Side-chain swaps in a minibinder against an Algimonas response regulator

The target was a response regulator from Algimonas, or possibly one domain of it: MARVWSPLATGDIIMTEDAADLGNKRIRVLVVEDEPLIAFDLISEIESGNHDVVGQCATAAKAISLAETLKPDIIVMDIGLMGQADGLDAAREIRTRFGIGCIFVSATLDRVAPEQWHEIDPVALIRKPYRDDALDKAISRAVTG

The starting design was an 85-residue minibinder: DEDEDDIVVTEEDERRLERFMANPFNGVSPEERLLIEALLNRMGRSRNPRLRRRARRIIRHFMEEKLRLQREAERRRRRRGGRGR

The two are predicted to dock like this:
Amino acid sequence: MARVWSPLATGDIIMTEDAADLGNKRIRVLVVEDEPLIAFDLISEIESGNHDVVGQCATAAKAISLAETLKPDIIVMDIGLMGQADGLDAAREIRTRFGIGCIFVSATLDRVAPEQWHEIDPVALIRKPYRDDALDKAISRAVTG
Amino acid sequence: DEDEDDIVVTEEDERRLERFMANPFNGVSPEERLLIEALLNRMGRSRNPRLRRRARRIIRHFMEEKLRLQREAERRRRRRGGRGR
């Protein structure tokens, strides 16, 4: 855990690339959203927060595939009414198989039973429409713990 | 970024955006919708923060209208289903 900058056998603290990267660490984000305009907005917000969108897709099934191949640090999942169950199932699978958490963006958070949220263990739940800084705050919290 | 800093929003673009803002789903044709998507994407990637903020406001308006209509359609569906019993 604290071995990111651990030099081999010296008593000196070495400013490694890892130490320099802590101040500039970019979070790799996969965006799941089927509406192009909303996807553009999400991507723009994430990138303005100095993070990288490493992939974008429109379906829950594709999200699982891309999570496996791209190994993002976090997934932002914007699910609609008709895709909500598929998104929850995908998030559960992604968490279980790859250890990757999801931030959910949804207009219908209250339609999901609390037991389902517990099983999924989302990084954050953001209700649409959301404040300008809500997504950036959620991503930042995921990084800092 | 090596993107051009000056995105030109033409008078035709402005009229198209106006119709889109007034009625995001039926105020523009499918072909015009693609032009709006391209324009908003370029504005959102602009180095000019005023253009980025404007694009975001337009997209947020679209998002809010889409959600409002989806909630209204769901309410109608549930009411019809309840009466159909």

All structures and outcomes below were computed by structure prediction, and none was tested experimentally.

The first mutant was R56K/E74D, in binder helix 3, where R56 had formed a salt bridge with target D41 and E74 with target R111. It ranked higher than the start and became the working design. K56 paired with target E45 and D132, D74 kept the bridge to R111, and binder R60 and M63 now packed against target D41. The rearrangement around these acidic residues may have helped, although neither swap was tested alone.

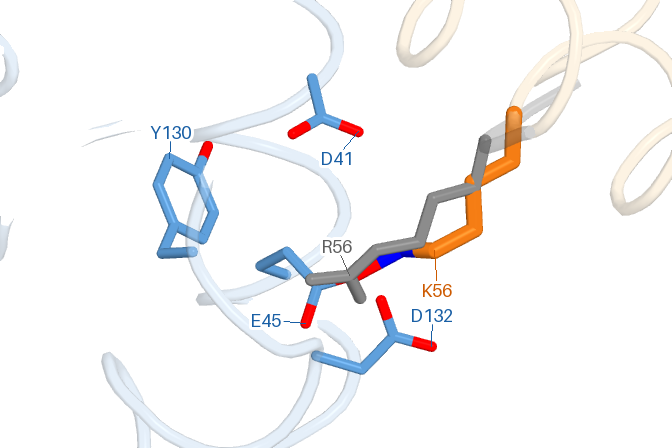
R56K near target D41, E45, Y130 and D132, with the old side chain in gray, the new one in orange and target residues in blue. Each close-up shows one of several predicted models, with close polar atoms joined by dashes; only those that persist from model to model count as bonds in the text.

K56Q/K66Y replaced the lysines bridging to target E45 and D132 (K56) and E35 (K66). The pair was predicted to be damaging and was dropped. Q56 found no steady partner, Y66 packed against target E35 and I38, and binder R60 lost its packing on target D41 and its hydrogen bond to the Y130 backbone. Removing positive charge from opposite an acidic surface was a plausible cause.

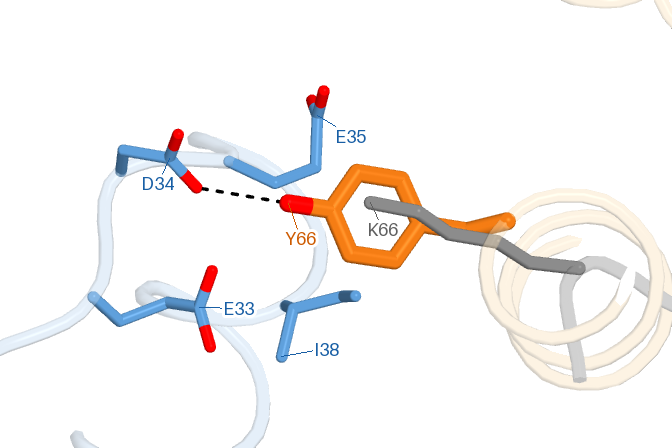
K66Y with target E33, D34, E35 and I38.

F20M altered a helix 1 residue that only grazed target L37. The mutant ranked far lower, and no reliable complex was predicted. So slight a contact did not explain this; the ring may instead have supported the binder's own fold.

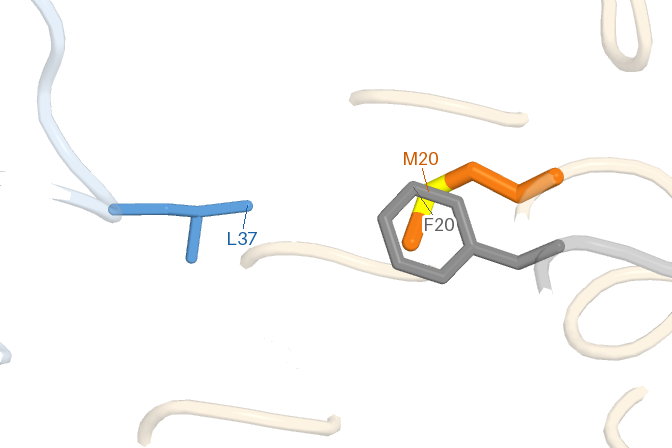
F20M beside target L37.

In helix 2, R33E/L40K changed an arginine paired with target E35 and a leucine resting on target L37. This was predicted to be severely damaging, leaving the binder without a dependable placement. Either swap could have been responsible, since one would set an acid against an acid and the other a charge against a hydrophobic side chain.

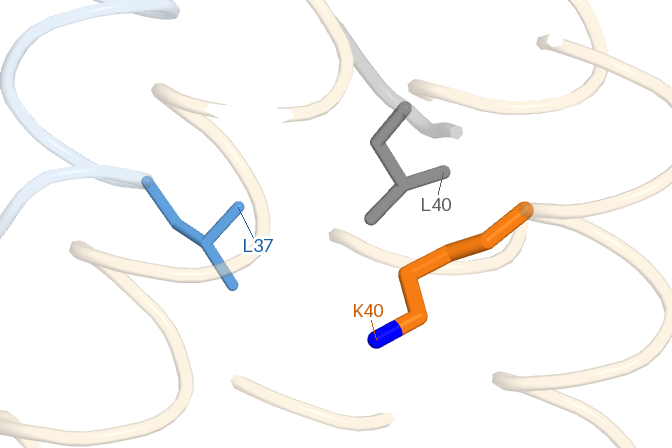
L40K near target L37, with the mutant laid onto the working design's pose.

K56R/M63Q restored the original arginine in place of the lysine bridging to target E45 and D132, and replaced a methionine lying against target I38, D41 and Y130. It ranked lower than the working design. R56 bridged to target D41, E45 and D132, but Q63 retained only I38, and binder R60 lost its D41 packing and E45 bridge. The polar glutamine probably filled the site less well, and R56 may have competed with R60.

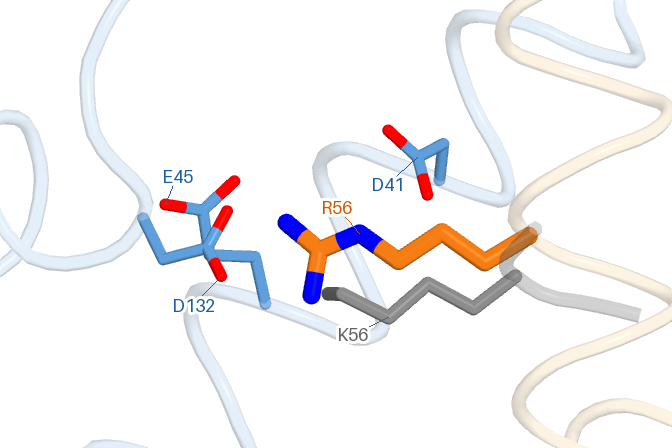
K56R among target D41, E45 and D132.

E37W replaced a helix 2 glutamate that packed against target P36 and L37 while lying close to the like charge of E35. The swap was predicted to be highly damaging. No trustworthy pose emerged, perhaps because the bulky indole did not fit, whatever charge repulsion it relieved.

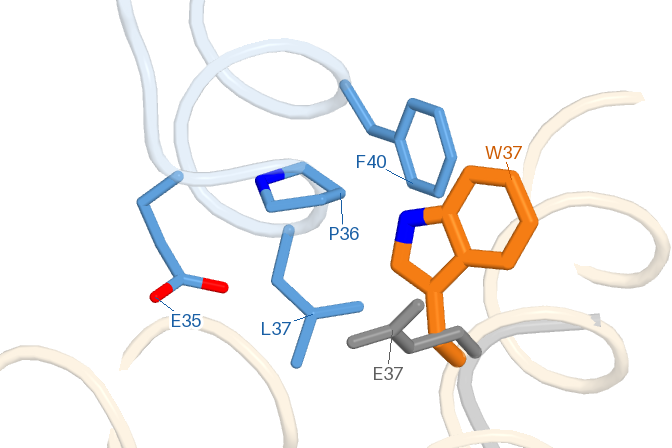
E37W near target E35, P36, L37 and F40, laid onto the working design's pose.

I59L/F62L changed helix 3 residues that covered target L37, with I59 also reaching D41 and F62 reaching E35 and I38. The mutant ranked far lower and could not be docked with confidence. Both positions stayed hydrophobic, which suggested that shape mattered here as well.

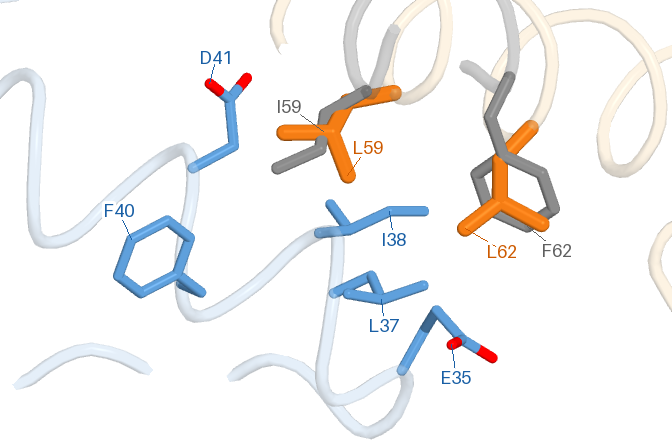
I59L and F62L with target E35, L37, I38, F40 and D41.

L40K/L67V replaced binder leucines that packed against target L37 (L40) and against A107 and P129 (L67). Again the prediction was severely damaging, with no settled binding mode. The recurrence of this result with L40K cast suspicion on a charge beside target L37, though valine, a poor helix former, could have contributed.

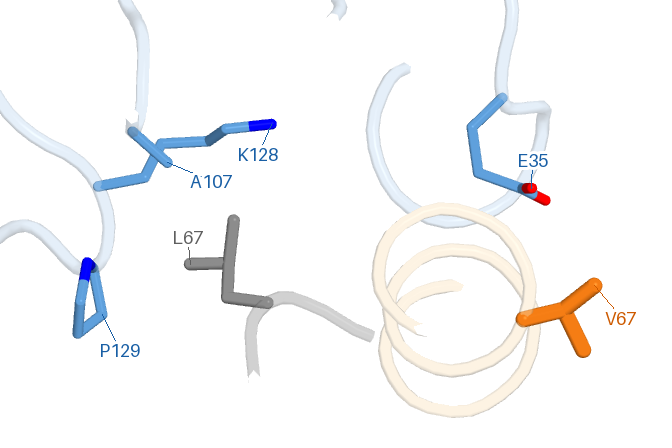
L67V near target E35, A107, K128 and P129, laid onto the working design's pose.

K66I removed the lysine that paired with target E35. It was predicted to be tolerated, ranking about level, and was not carried forward. I66 only brushed target I38. This salt bridge thus appeared dispensable, which pointed to K56Q or the bulk of tyrosine as the earlier problem in K56Q/K66Y.

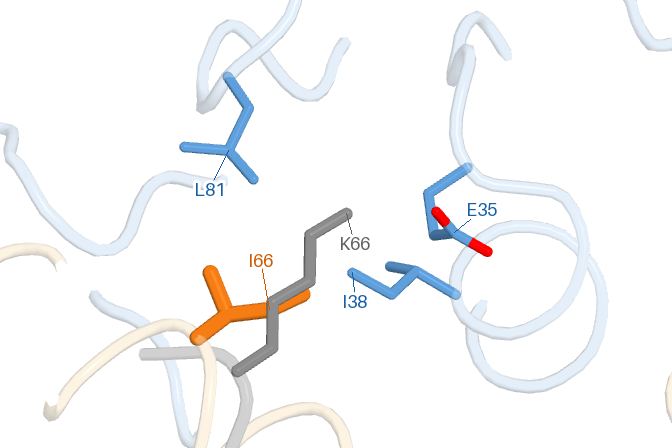
K66I with target E35, I38 and L81.

In R60I/F62L, the arginine had bridged to target D41, E45 and D132 and contacted both the ring and backbone of Y130, while the phenylalanine had covered E35, L37 and I38. The mutant was predicted to bind more weakly. The binder shifted, and its K66 left target E35 for E33 and D34. L62 kept the phenylalanine's partners, but I60 touched only Y130, so loss of the arginine's polar network was the likelier cause.

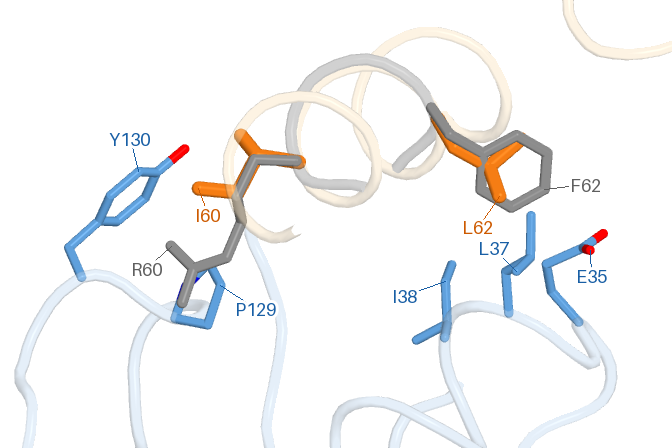
R60I and F62L with target E35, L37, I38, P129 and Y130, the earlier binder laid onto the new pose.

I59N/D74P changed the isoleucine lying on target L37 and D41 and the aspartate paired with target R111. It ranked far below the working design and yielded no credible complex. Asparagine would offer L37 little hydrophobic cover, and proline could have kinked helix 3.

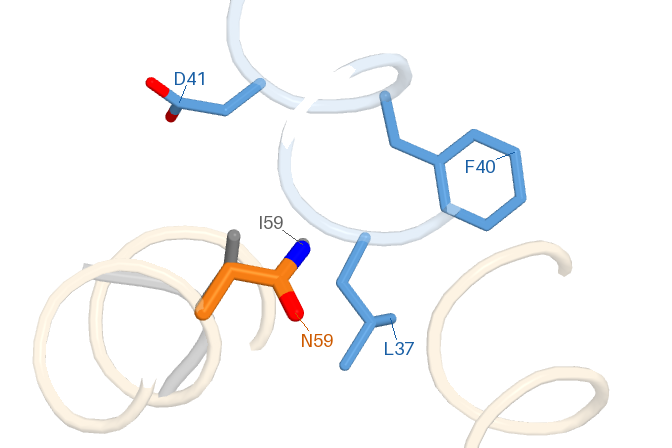
I59N near target L37, F40 and D41, laid onto the working design's pose.

F62A cut back the ring that spanned target E35, L37 and I38. This single swap was predicted to be very damaging, and the binder's position became uncertain. A methyl group presumably left too much of the hydrophobic patch uncovered.

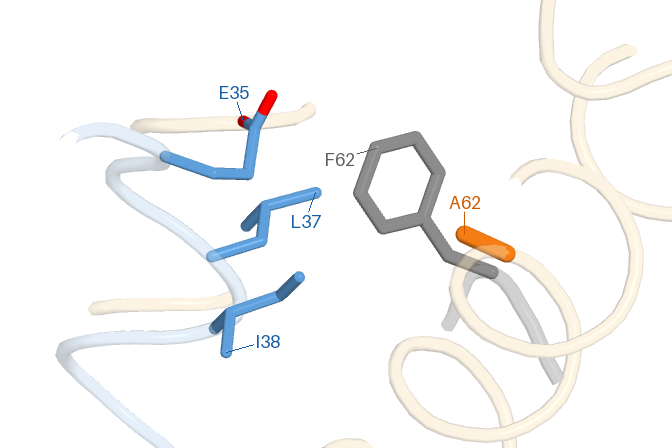
F62A near target E35, L37 and I38, laid onto the working design's pose.

N41M replaced a helix 2 asparagine that lay against target F40. The mutant was predicted to bind much more tightly and became the working design. M41 packed on target P36 as well as F40, and binder R45 also settled against F40, although binder I59 lost contact with target D41. A flexible, nonpolar side chain probably suited these rings better than an amide.

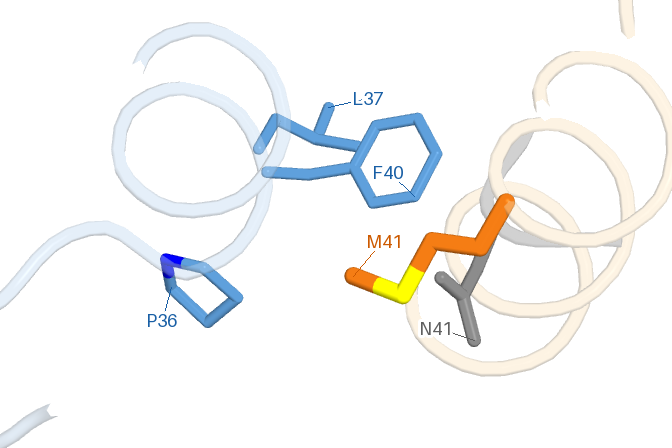
N41M with target P36, L37 and F40.

E37L/R60H replaced the glutamate beside target E35, P36 and L37 and the arginine bridging to target D41, E45 and D132. It ranked far lower than the new working design. L37 of the binder still packed on target P36 and L37, but H60 made only a hydrogen bond to D41. Binder R45 also left target F40, and I59 moved from target L37 to D41. As with isoleucine, a shorter and largely uncharged residue at 60 seemed unable to hold the acidic cluster.

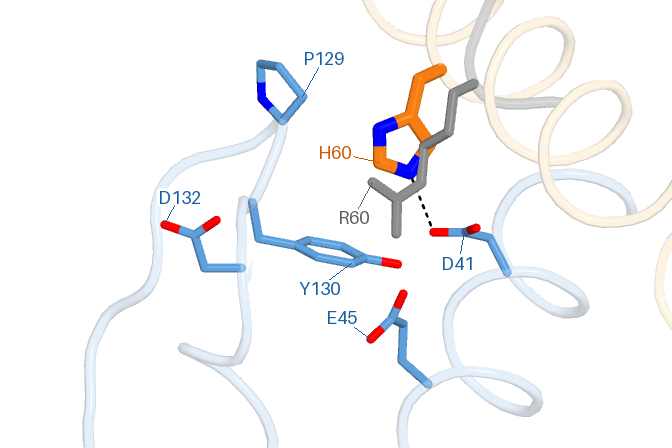
R60H with target D41, E45, P129, Y130 and D132.

E37Y/F62M changed the same glutamate and the phenylalanine over target E35, L37 and I38. The combination was predicted to bind far more weakly. Y37 hydrogen-bonded to target E35 and packed on E35, P36 and L37, while M62 kept the former partners. However, binder K56 abandoned target E45 and D132 for D41, and R60 lost its packing on D41. The local contacts did not explain the size of the drop, though the altered shapes may have disturbed the seating of helix 3.

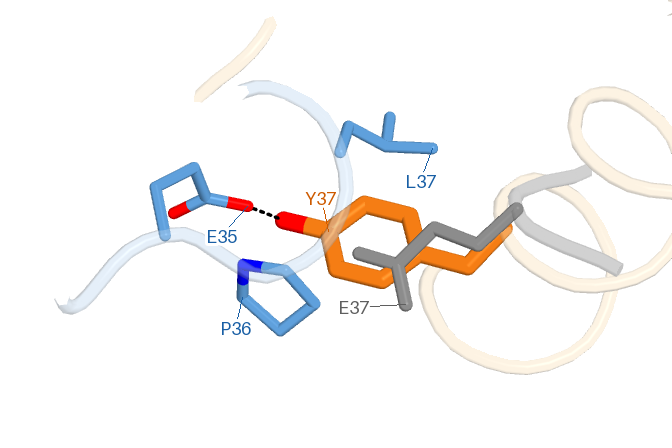
E37Y with target E35, P36 and L37.

F25V/L67A combined a loop residue that had no steady target contact with a helix 3 leucine that touched target A107. It was predicted to be advantageous and became the working design. V25 made no lasting contact either, while A67 packed against target K128. Binder M63 gained target K128 and P129, and I59 regained D41. The small alanine may have let the helix sit closer, but an indirect effect of F25V could not be excluded.

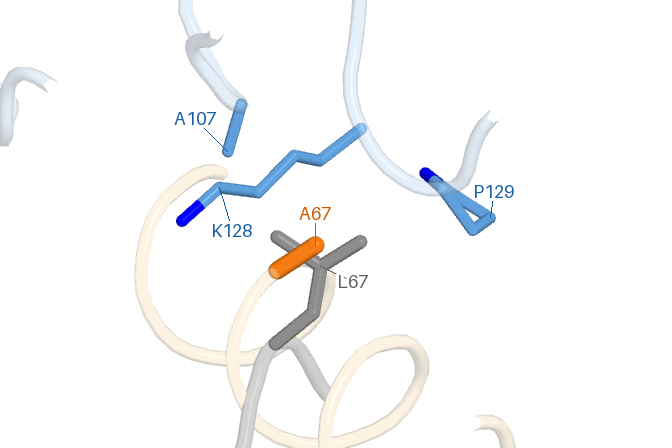
L67A with target A107, K128 and P129.

The best design overall carried F25V/N41M/R56K/L67A/E74D and ranked far higher than the start, with a confidently predicted interface: DEDEDDIVVTEEDERRLERFMANPVNGVSPEERLLIEALLMRMGRSRNPRLRRRAKRIIRHFMEEKARLQREADRRRRRRGGRGR

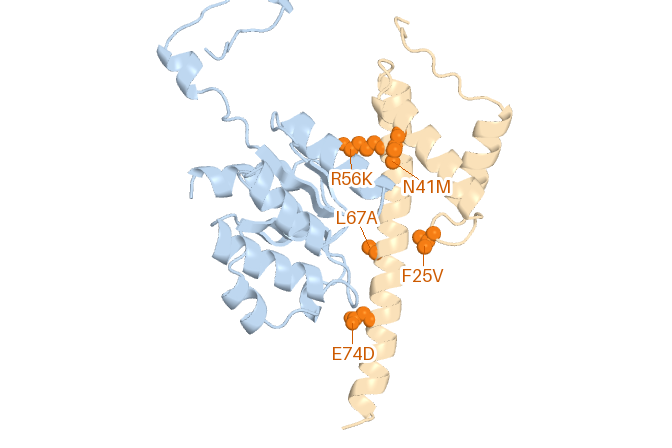
The final complex, with the target in pale blue, the binder in pale orange and side chains differing from the start as orange spheres.

Taken together, the predictions favored close nonpolar cover of target P36, L37, I38 and F40, supplied by binder L40, M41, I59, F62 and M63. Methionine at 41 was the clearest single gain, and every mutant that replaced F62 ranked lower. The acidic cluster of target D41, E45 and D132 was best met by long, positive side chains, with arginine at 60 and lysine at 56. Farther along helix 3, the best design placed a small residue at 67 against target K128 and an acid at 74 against R111, though both arrived with other swaps. The positive charge at 66 appeared optional.

The predictions argued against tryptophan at 37, alanine at 62 and methionine in place of F20. On the weaker evidence of paired swaps, they also disfavored charged or polar residues at 40, 59 and 63, an acid at 33, loss of positive charge at 56 or 60, and proline within helix 3. Binder E37 was best left in place despite the nearby target E35, since no mutant that removed it ranked as well.